Reshaping a minibinder against the UPF0235 protein PSM7751_01956

The target, the Rhodobacterales UPF0235 protein PSM7751_01956 or possibly one domain of it: MAAKLPDLTHLAHPGREIATRVTPKASRDRIAEGEDGTLRVHVTAVPEDGKANEAVRKILAKSLGLAKTRLVLIRGQTSREKVFRIDD

The starting minibinder, 90 residues long: SYENFRNYYDIKRAVEEFFDEVLEEIKGDPPAVAEARELLEEFYKDMENIMEDYNGEDIEDMMEDLIDTMEFAREDIEEVKEKVLEKMAQ

A model of the two together, with the target as the first chain:
Amino acid sequence: MAAKLPDLTHLAHPGREIATRVTPKASRDRIAEGEDGTLRVHVTAVPEDGKANEAVRKILAKSLGLAKTRLVLIRGQTSREKVFRIDD
Amino acid sequence: SYENFRNYYDIKRAVEEFFDEVLEEIKGDPPAVAEARELLEEFYKDMENIMEDYNGEDIEDMMEDLIDTMEFAREDIEEVKEKVLEKMAQ
């Protein structure tokens, strides 16, 4: 089934930090904006071996309209609370 | 604890009631009914997965996951209804 991802291109500014909270093992990839600006990210990937991290980076980049190599995980490698920075 | 289970049931009931309302509007379109039922089954599976992974430490995160799951399911089921209504208007 096709993922339904929001258009987040308005957030796609170099140097911006994007706070996320990740729910792995979901039936579908999804992104929603929370009240405090944190993105709530659901991915089908399992949490182990960096699989969820890569899945989040992939769909977040798609929603931002950026190449995924522009997103760097700067906090939360092993936490559901993750922060990505948009590189130049 | 017991309030968390009550909230879990409340979320399930809200989606089931919404599904029943949508079903009444789409029942003349069997493919749409099948699609909506599949979405409801996915909702149940996501709810169960969240409860199974809950480790007792971060209840607020679990509740936010359950609410997100409800909101996603409602959005998907509503979209099925919207498609049926668009076909009827053409």

The site on the target was strongly basic. Its strands supplied Arg21, Thr23, Arg30, Ile31, Ala32, Arg40 and His42, and its loops added Lys4, Arg80 and the stretch from Pro24 to Arg28. The binder's second helix lay along that stretch, presenting Glu42, Asp46, Asn49 and Asp53. Its third helix crossed the strands with a run of acidic side chains and the ring of Phe72.

All structures and binding effects described here were computed, and none was measured. Each variant was made by substitution in the incumbent, the best binder up to that point.

1. Asparagine 49 to leucine gave a predicted hold on the target far looser than that of the starting design. Asn49 had hydrogen bonded to the backbone of target Lys25, and with leucine the binder could not be placed reliably. The exposed loop backbone probably needed a hydrogen bond donor, which a hydrocarbon side chain cannot supply. Asn49 stayed.

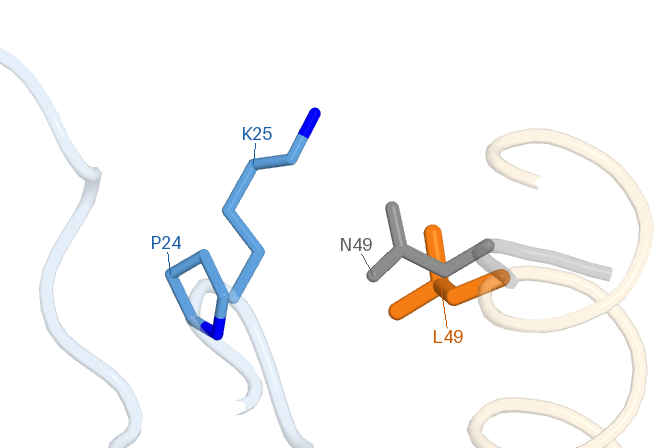
Asparagine 49 to leucine, with the old side chain in gray, the new one in orange, and target Pro24 and Lys25 in blue. Dashes in these pictures mark polar contacts in a single prediction; a bond that most other predictions lack is treated as absent in the text.

2. When tyrosine 9 to glycine and glutamate 60 to lysine were applied, binding was expected to persist about unchanged. Neither position, in the first and third helices respectively, engaged the target consistently before or after. The pair was not carried forward.

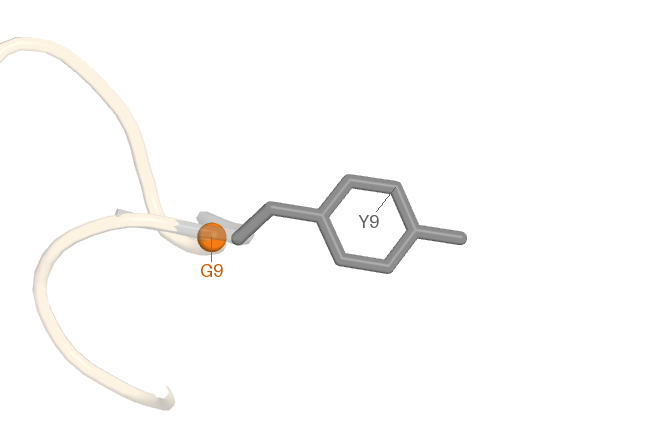
Tyrosine 9 to glycine, with no target residue near enough to draw.

3. As a result of glutamate 42 to tyrosine and aspartate 68 to glutamine, predicted affinity was gained. Glu42's salt bridge to target Arg28 gave way to a tyrosine lying against Ser27 and Arg28. Gln68 still rested on target Arg40, but without the aspartate's salt bridge to it or hydrogen bond to His42. Elsewhere, Phe72 reached target Ile31, Asn49 bonded to the backbone of target Pro24 and Asp53 paired with target Arg80, while Asp65 left target Thr23. Better packing may have outweighed the lost charge pairs, though neither substitution could be credited alone. This variant became the incumbent.

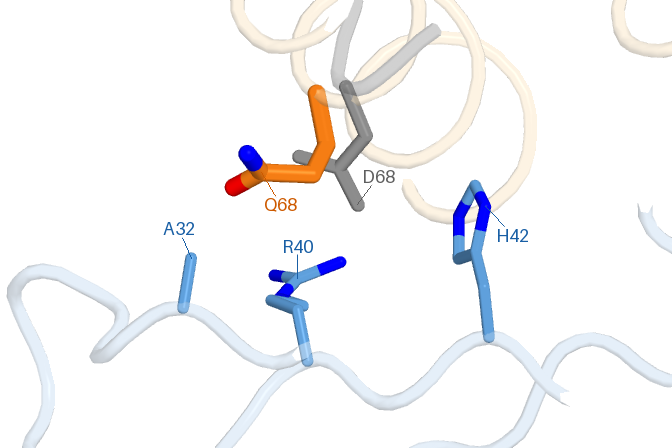
Aspartate 68 to glutamine, beside target Ala32, Arg40 and His42.

4. Judged against the incumbent, the glutamate 3 to lysine variant had a modelled hold neither firmer nor looser. This loop position near the binder's amino terminus found no lasting partner with either charge, although Asp46 settled against target Ser27. The incumbent stood.

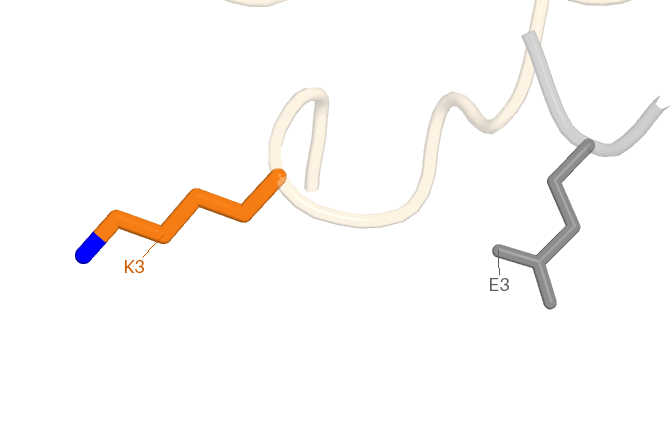
Glutamate 3 to lysine, with the old binder laid onto the new pose and no target residue in drawing range.

5. With phenylalanine 19 to tyrosine and arginine 74 to phenylalanine, binding was predicted to remain much the same. Position 19 in the first helix and position 74 in the third both stayed out of the interface. Glu64 came to rest on target Arg40 without evident benefit, and neither substitution was kept.

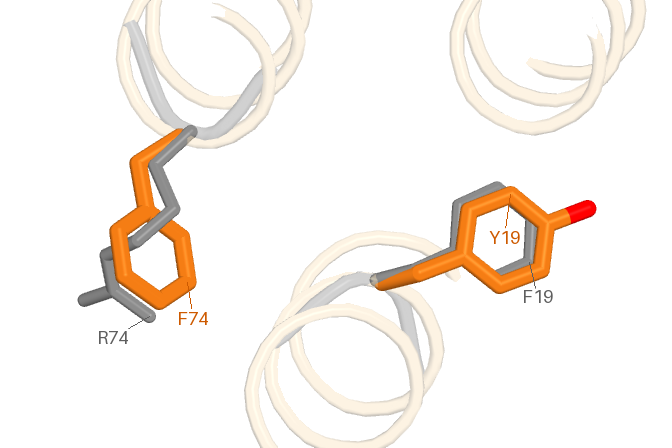
Phenylalanine 19 to tyrosine and arginine 74 to phenylalanine, with no target residue close enough to show.

6. Asparagine 49 to glutamate cost predicted affinity. The glutamate stayed against target Lys25 and formed a salt bridge with it, but the hydrogen bond to the backbone of target Pro24 disappeared. Like leucine, a carboxylate cannot donate to a backbone carbonyl, which suggested that this bond mattered more than an added charge pair. Asn49 was retained.

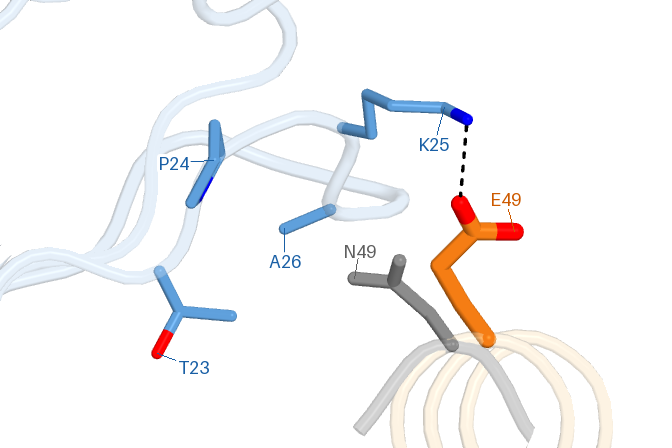
Asparagine 49 to glutamate, alongside target Thr23, Pro24, Lys25 and Ala26.

7. The variant combining aspartate 61 to glycine with threonine 69 to asparagine had a firmer computed hold than the incumbent. In the third helix, Asp61 had paired with target Arg21 but also sat near the like charge of target Glu81. Glycine only grazed Arg21, and position 69 brushed target His42 both before and after. Asp46 closed onto target Ser27, while Asp53 lost its bridge to target Arg80. Relief of repulsion was a plausible cause, but the substitutions were not separated. Both were carried forward.

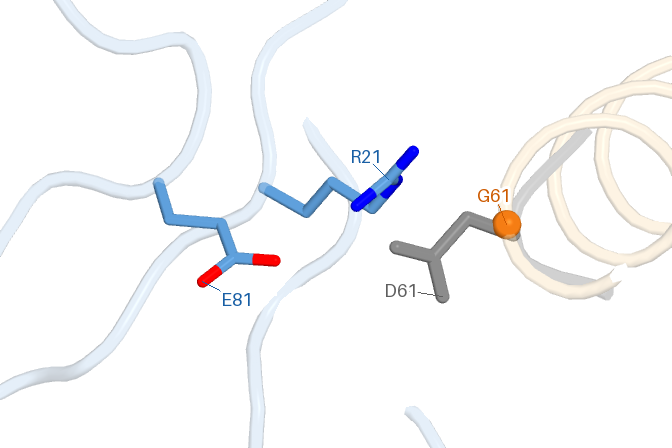
Aspartate 61 to glycine, near target Arg21 and Glu81.

8. When asparagine 7 to serine and glutamine 68 to aspartate were applied, binding was expected to weaken greatly. Loop position 7 had no stable contact in either form. Asp68 recovered its salt bridge to target Arg40, and Asp65 its hydrogen bond to target Thr23, so the contacts did not explain the loss. The variant was dropped.

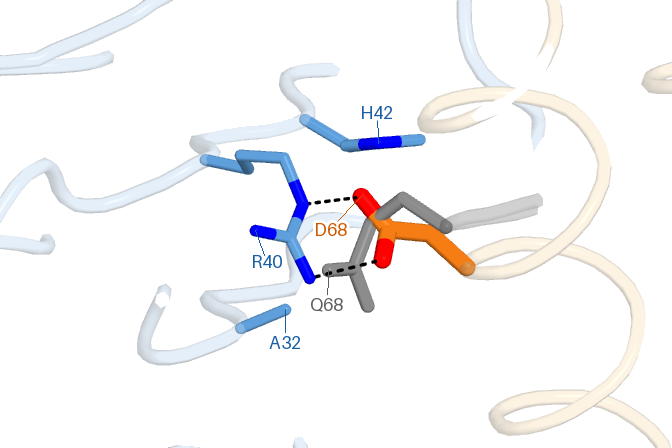
Glutamine 68 to aspartate, with target Ala32, Arg40 and His42.

9. With isoleucine 50 to histidine and phenylalanine 72 to leucine, much predicted affinity was lost. Ile50, in the second helix, had lightly touched target Thr23, while Phe72 had covered target Arg30, Ile31, Ala32 and His42. No dependable bound arrangement emerged for the variant. Either the missing ring at 72 or the more polar residue at 50 could have been responsible, and neither was adopted.

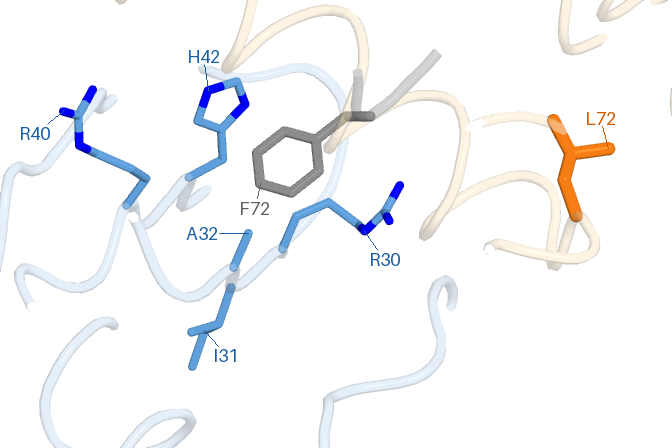
Phenylalanine 72 to leucine, with the variant laid onto the earlier design's pose beside target Arg30, Ile31, Ala32, Arg40 and His42.

10. Proline 30 to glutamate together with glutamine 68 to aspartate left the modelled hold far looser than the incumbent's. The binder's Pro30, in the second helix, had been clear of the interface, whereas Gln68 had leaned on target Arg40. The variant's placement was too uncertain to read contacts from. Suspicion fell on Asp68, shared with variant 8, though an effect of replacing the proline could not be excluded. Both were discarded.

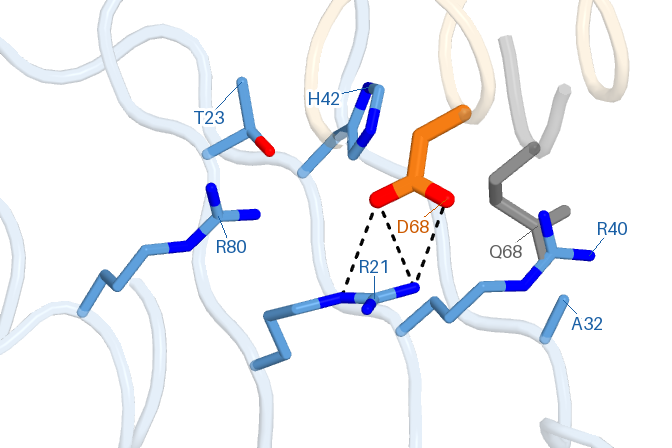
Glutamine 68 to aspartate, among target Arg21, Thr23, Ala32, Arg40, His42 and Arg80.

11. When glutamate 3 to lysine was applied to the current incumbent, binding was predicted to strengthen. Where Glu3 had lacked a partner, Lys3 formed a salt bridge with Glu35, in a target loop. Asp53 regained target Arg80 and Asp65 moved against target Arg21, while Glu64 lost its bridge to target Arg40. The same substitution had been neutral in variant 4, so its value apparently depended on the surrounding sequence or the pose. Lys3 joined the incumbent.

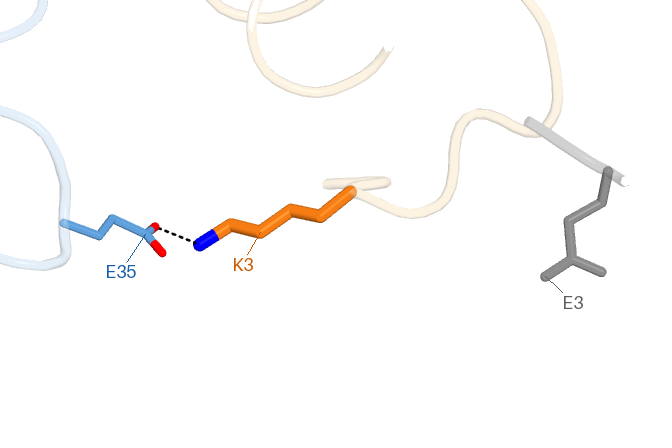
Glutamate 3 to lysine near target Glu35, with the old binder laid onto the new pose.

12. As a result of aspartate 46 to tyrosine, computed affinity fell sharply. Asp46 had nestled against target Ala26 and Ser27, hydrogen bonding to both the backbone and the side chain of the serine. With tyrosine, no trustworthy complex was obtained. A compact carboxylate suits such closely spaced donors, and the bulky ring probably could not reproduce that fit. Asp46 stayed.

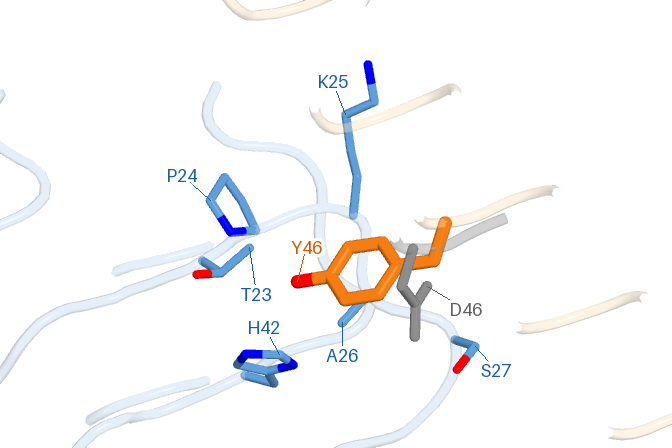
Aspartate 46 to tyrosine, beside target Thr23 through Ser27 and His42.

13. Compared with the incumbent, the leucine 39 to phenylalanine variant held the target more firmly in the prediction. From the second helix, Leu39 had scarcely reached target Arg28, whereas the phenylalanine lay against it. An aromatic face offers an arginine a broad, favorable surface, which likely accounted for the gain. Phe39 was carried forward.

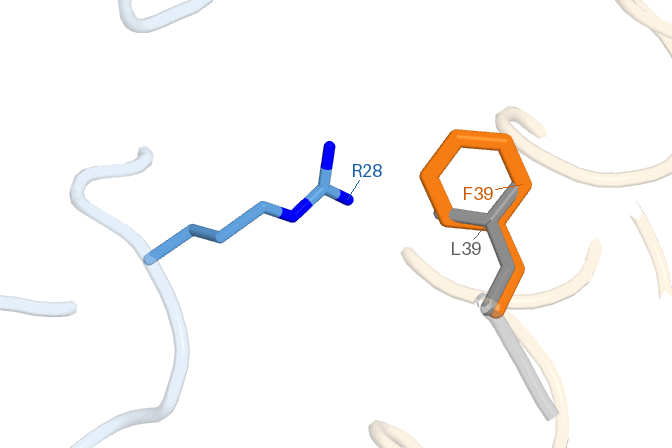
Leucine 39 to phenylalanine, next to target Arg28.

14. On applying aspartate 65 to asparagine and glutamate 79 to lysine, binding was expected to weaken severely. These third-helix acids had formed salt bridges with target Arg21 and Lys4 respectively, and the variant had no well-defined position on the target. Neutralizing one charge and reversing the other presumably spoiled the match to the basic surface, in unknown shares. Both acids were retained.

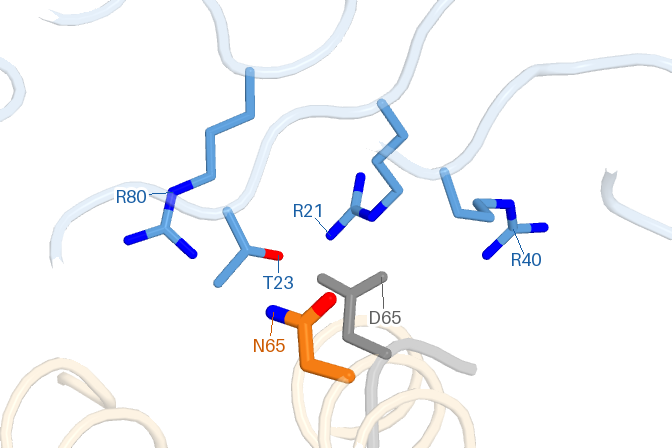
Aspartate 65 to asparagine, with target Arg21, Thr23, Arg40 and Arg80.

15. Phenylalanine 72 to glutamine brought a large loss of predicted affinity. Of the target patch formed by Arg30, Ile31, Ala32 and His42, glutamine kept only Arg30. Asp65 also parted from target Arg21, and Asn69 from target His42, suggesting that the ring helped seat much of the third helix. The incumbent stood.

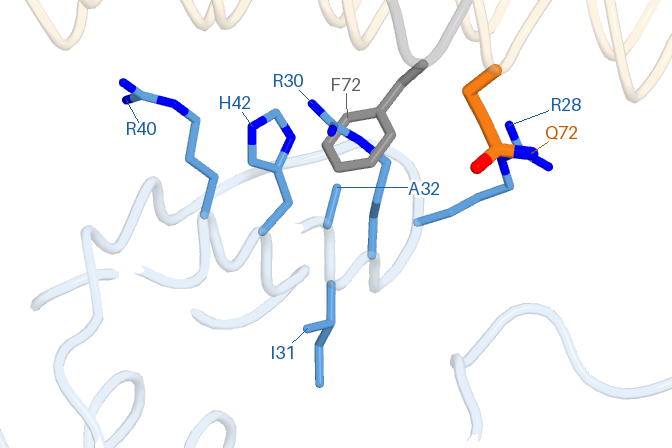
Phenylalanine 72 to glutamine, among target Arg28, Arg30, Ile31, Ala32, Arg40 and His42.

16. The variant with phenylalanine 39 to leucine and phenylalanine 72 to isoleucine had a far looser modelled hold than the incumbent. Leu39 let go of target Arg28, and Ile72 reached target Arg30 and His42 but missed Ile31 and Ala32. Asp65 and Asn69 also lost packing, though Asn49 gained a bond to the backbone of target Lys25. The smaller aliphatic side chains seemed to cover too little surface, but the loss could not be divided between them. Both phenylalanines stayed.

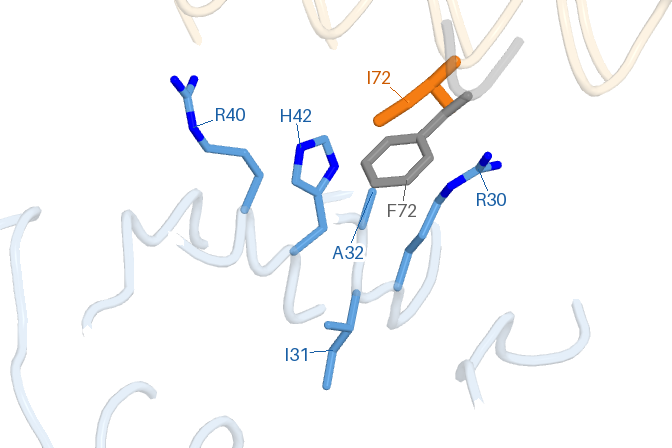
Phenylalanine 72 to isoleucine, facing target Arg30, Ile31, Ala32, Arg40 and His42.

17. When isoleucine 50 to glutamine was applied, binding was predicted to weaken markedly. Ile50 by then sat against target Thr23, and glutamine replaced that contact with a hydrogen bond. Meanwhile the binder's Tyr54 lost its hydrogen bond to target Arg21 and its contact with Arg80, and Asp46 fitted less closely to target Ser27. A nonpolar side chain here probably helped position the second helix, and Ile50 was kept.

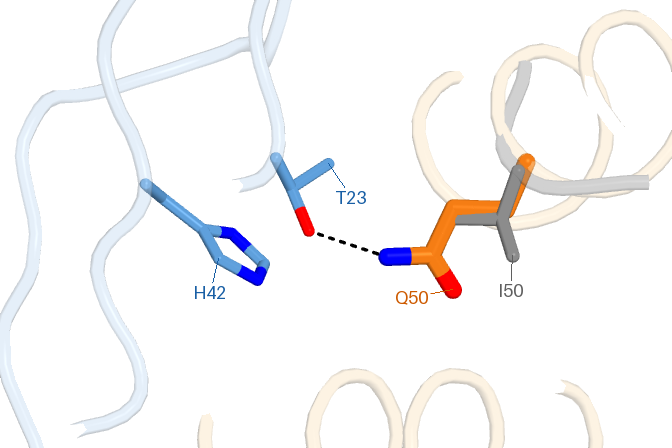
Isoleucine 50 to glutamine, near target Thr23 and His42.

18. As a result of glutamine 68 to aspartate alone, a great deal of computed affinity was lost. Gln68 had lain against target Arg40, and with aspartate the binding mode became uncertain. This isolated the substitution shared by variants 8 and 10, and supported a role for glutamine in variant 3. The longer, neutral amide may have been easier to bury, although the contacts did not establish why. Gln68 remained.

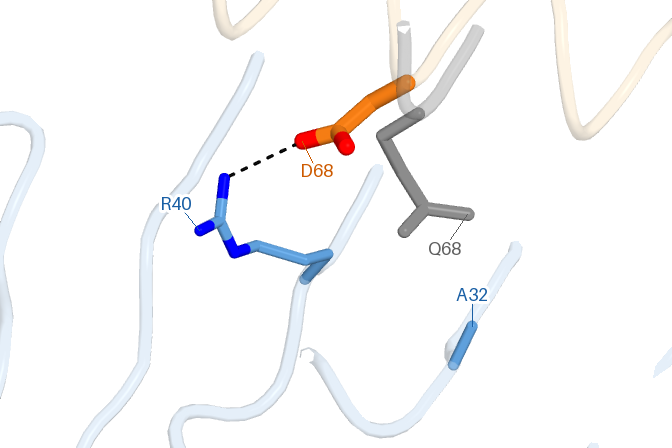
Glutamine 68 to aspartate, beside target Ala32 and Arg40.

19. Judged against the incumbent, the glutamate 64 to tyrosine variant had a looser predicted hold. Glu64, in the third helix, had only skimmed target Arg21 and Arg40, whereas tyrosine pressed against both and hydrogen bonded to Arg40. Those additions did not explain the decline, which may have reflected the missing negative charge or Asn69's lost contact with target His42. The substitution was not kept.

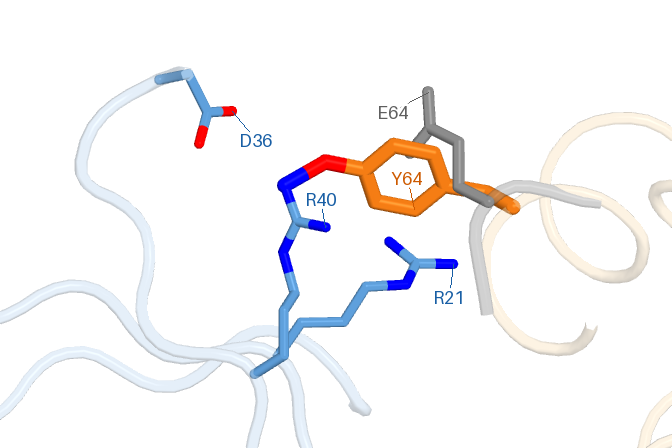
Glutamate 64 to tyrosine, with target Arg21, Asp36 and Arg40.

The best design overall was variant 13: SYKNFRNYYDIKRAVEEFFDEVLEEIKGDPPAVAEAREFLEYFYKDMENIMEDYNGEDIEGMMEDLIQNMEFAREDIEEVKEKVLEKMAQ

It carried Lys3, Phe39, Tyr42, Gly61, Gln68 and Asn69. Its predicted binding was far better than that of the starting design, and its interface was modelled with confidence.

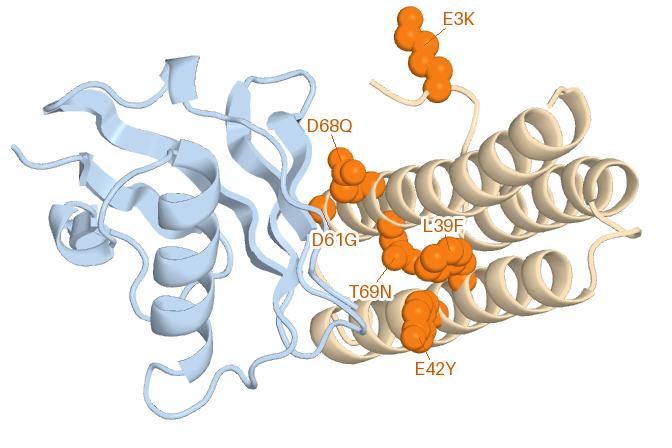
The whole final complex, with the target in pale blue, the binder in pale orange and side chains that differ from the start as orange spheres.

Along the second helix, the predictions favored aromatic rings at 39 and 42 against target Arg28, though only Phe39 was tested alone. They favored small polar side chains on the target loop, with Asp46 bonding to target Ser27 and Asn49 to the backbone of target Pro24. Nonpolar Ile50 covered target Thr23, while Asp53 and Tyr54 met target Arg80.

Along the third helix, they favored a broad ring at 72 across target Arg30, Ile31, Ala32 and His42, and neutral glutamine at 68 against target Arg40. Acids flanked these, with Asp65 at target Arg21, Glu75 and Asp76 at target Arg30, and Glu79 at target Lys4. Gly61 and Asn69 were favored as a pair. The case for Lys3 was less secure, since its bridge to target Glu35 was not among the final contacts.

The predictions argued against aspartate at 68, shrinking the ring at 72, polarity at 50, losing the donor at 49, tyrosine at 46 or 64, and removing the acids at 65 and 79 together. Basic as this target was, an extra salt bridge did not assure better predicted binding, and the favored design combined well-placed acids with aromatic packing and hydrogen bonds to the target's backbone.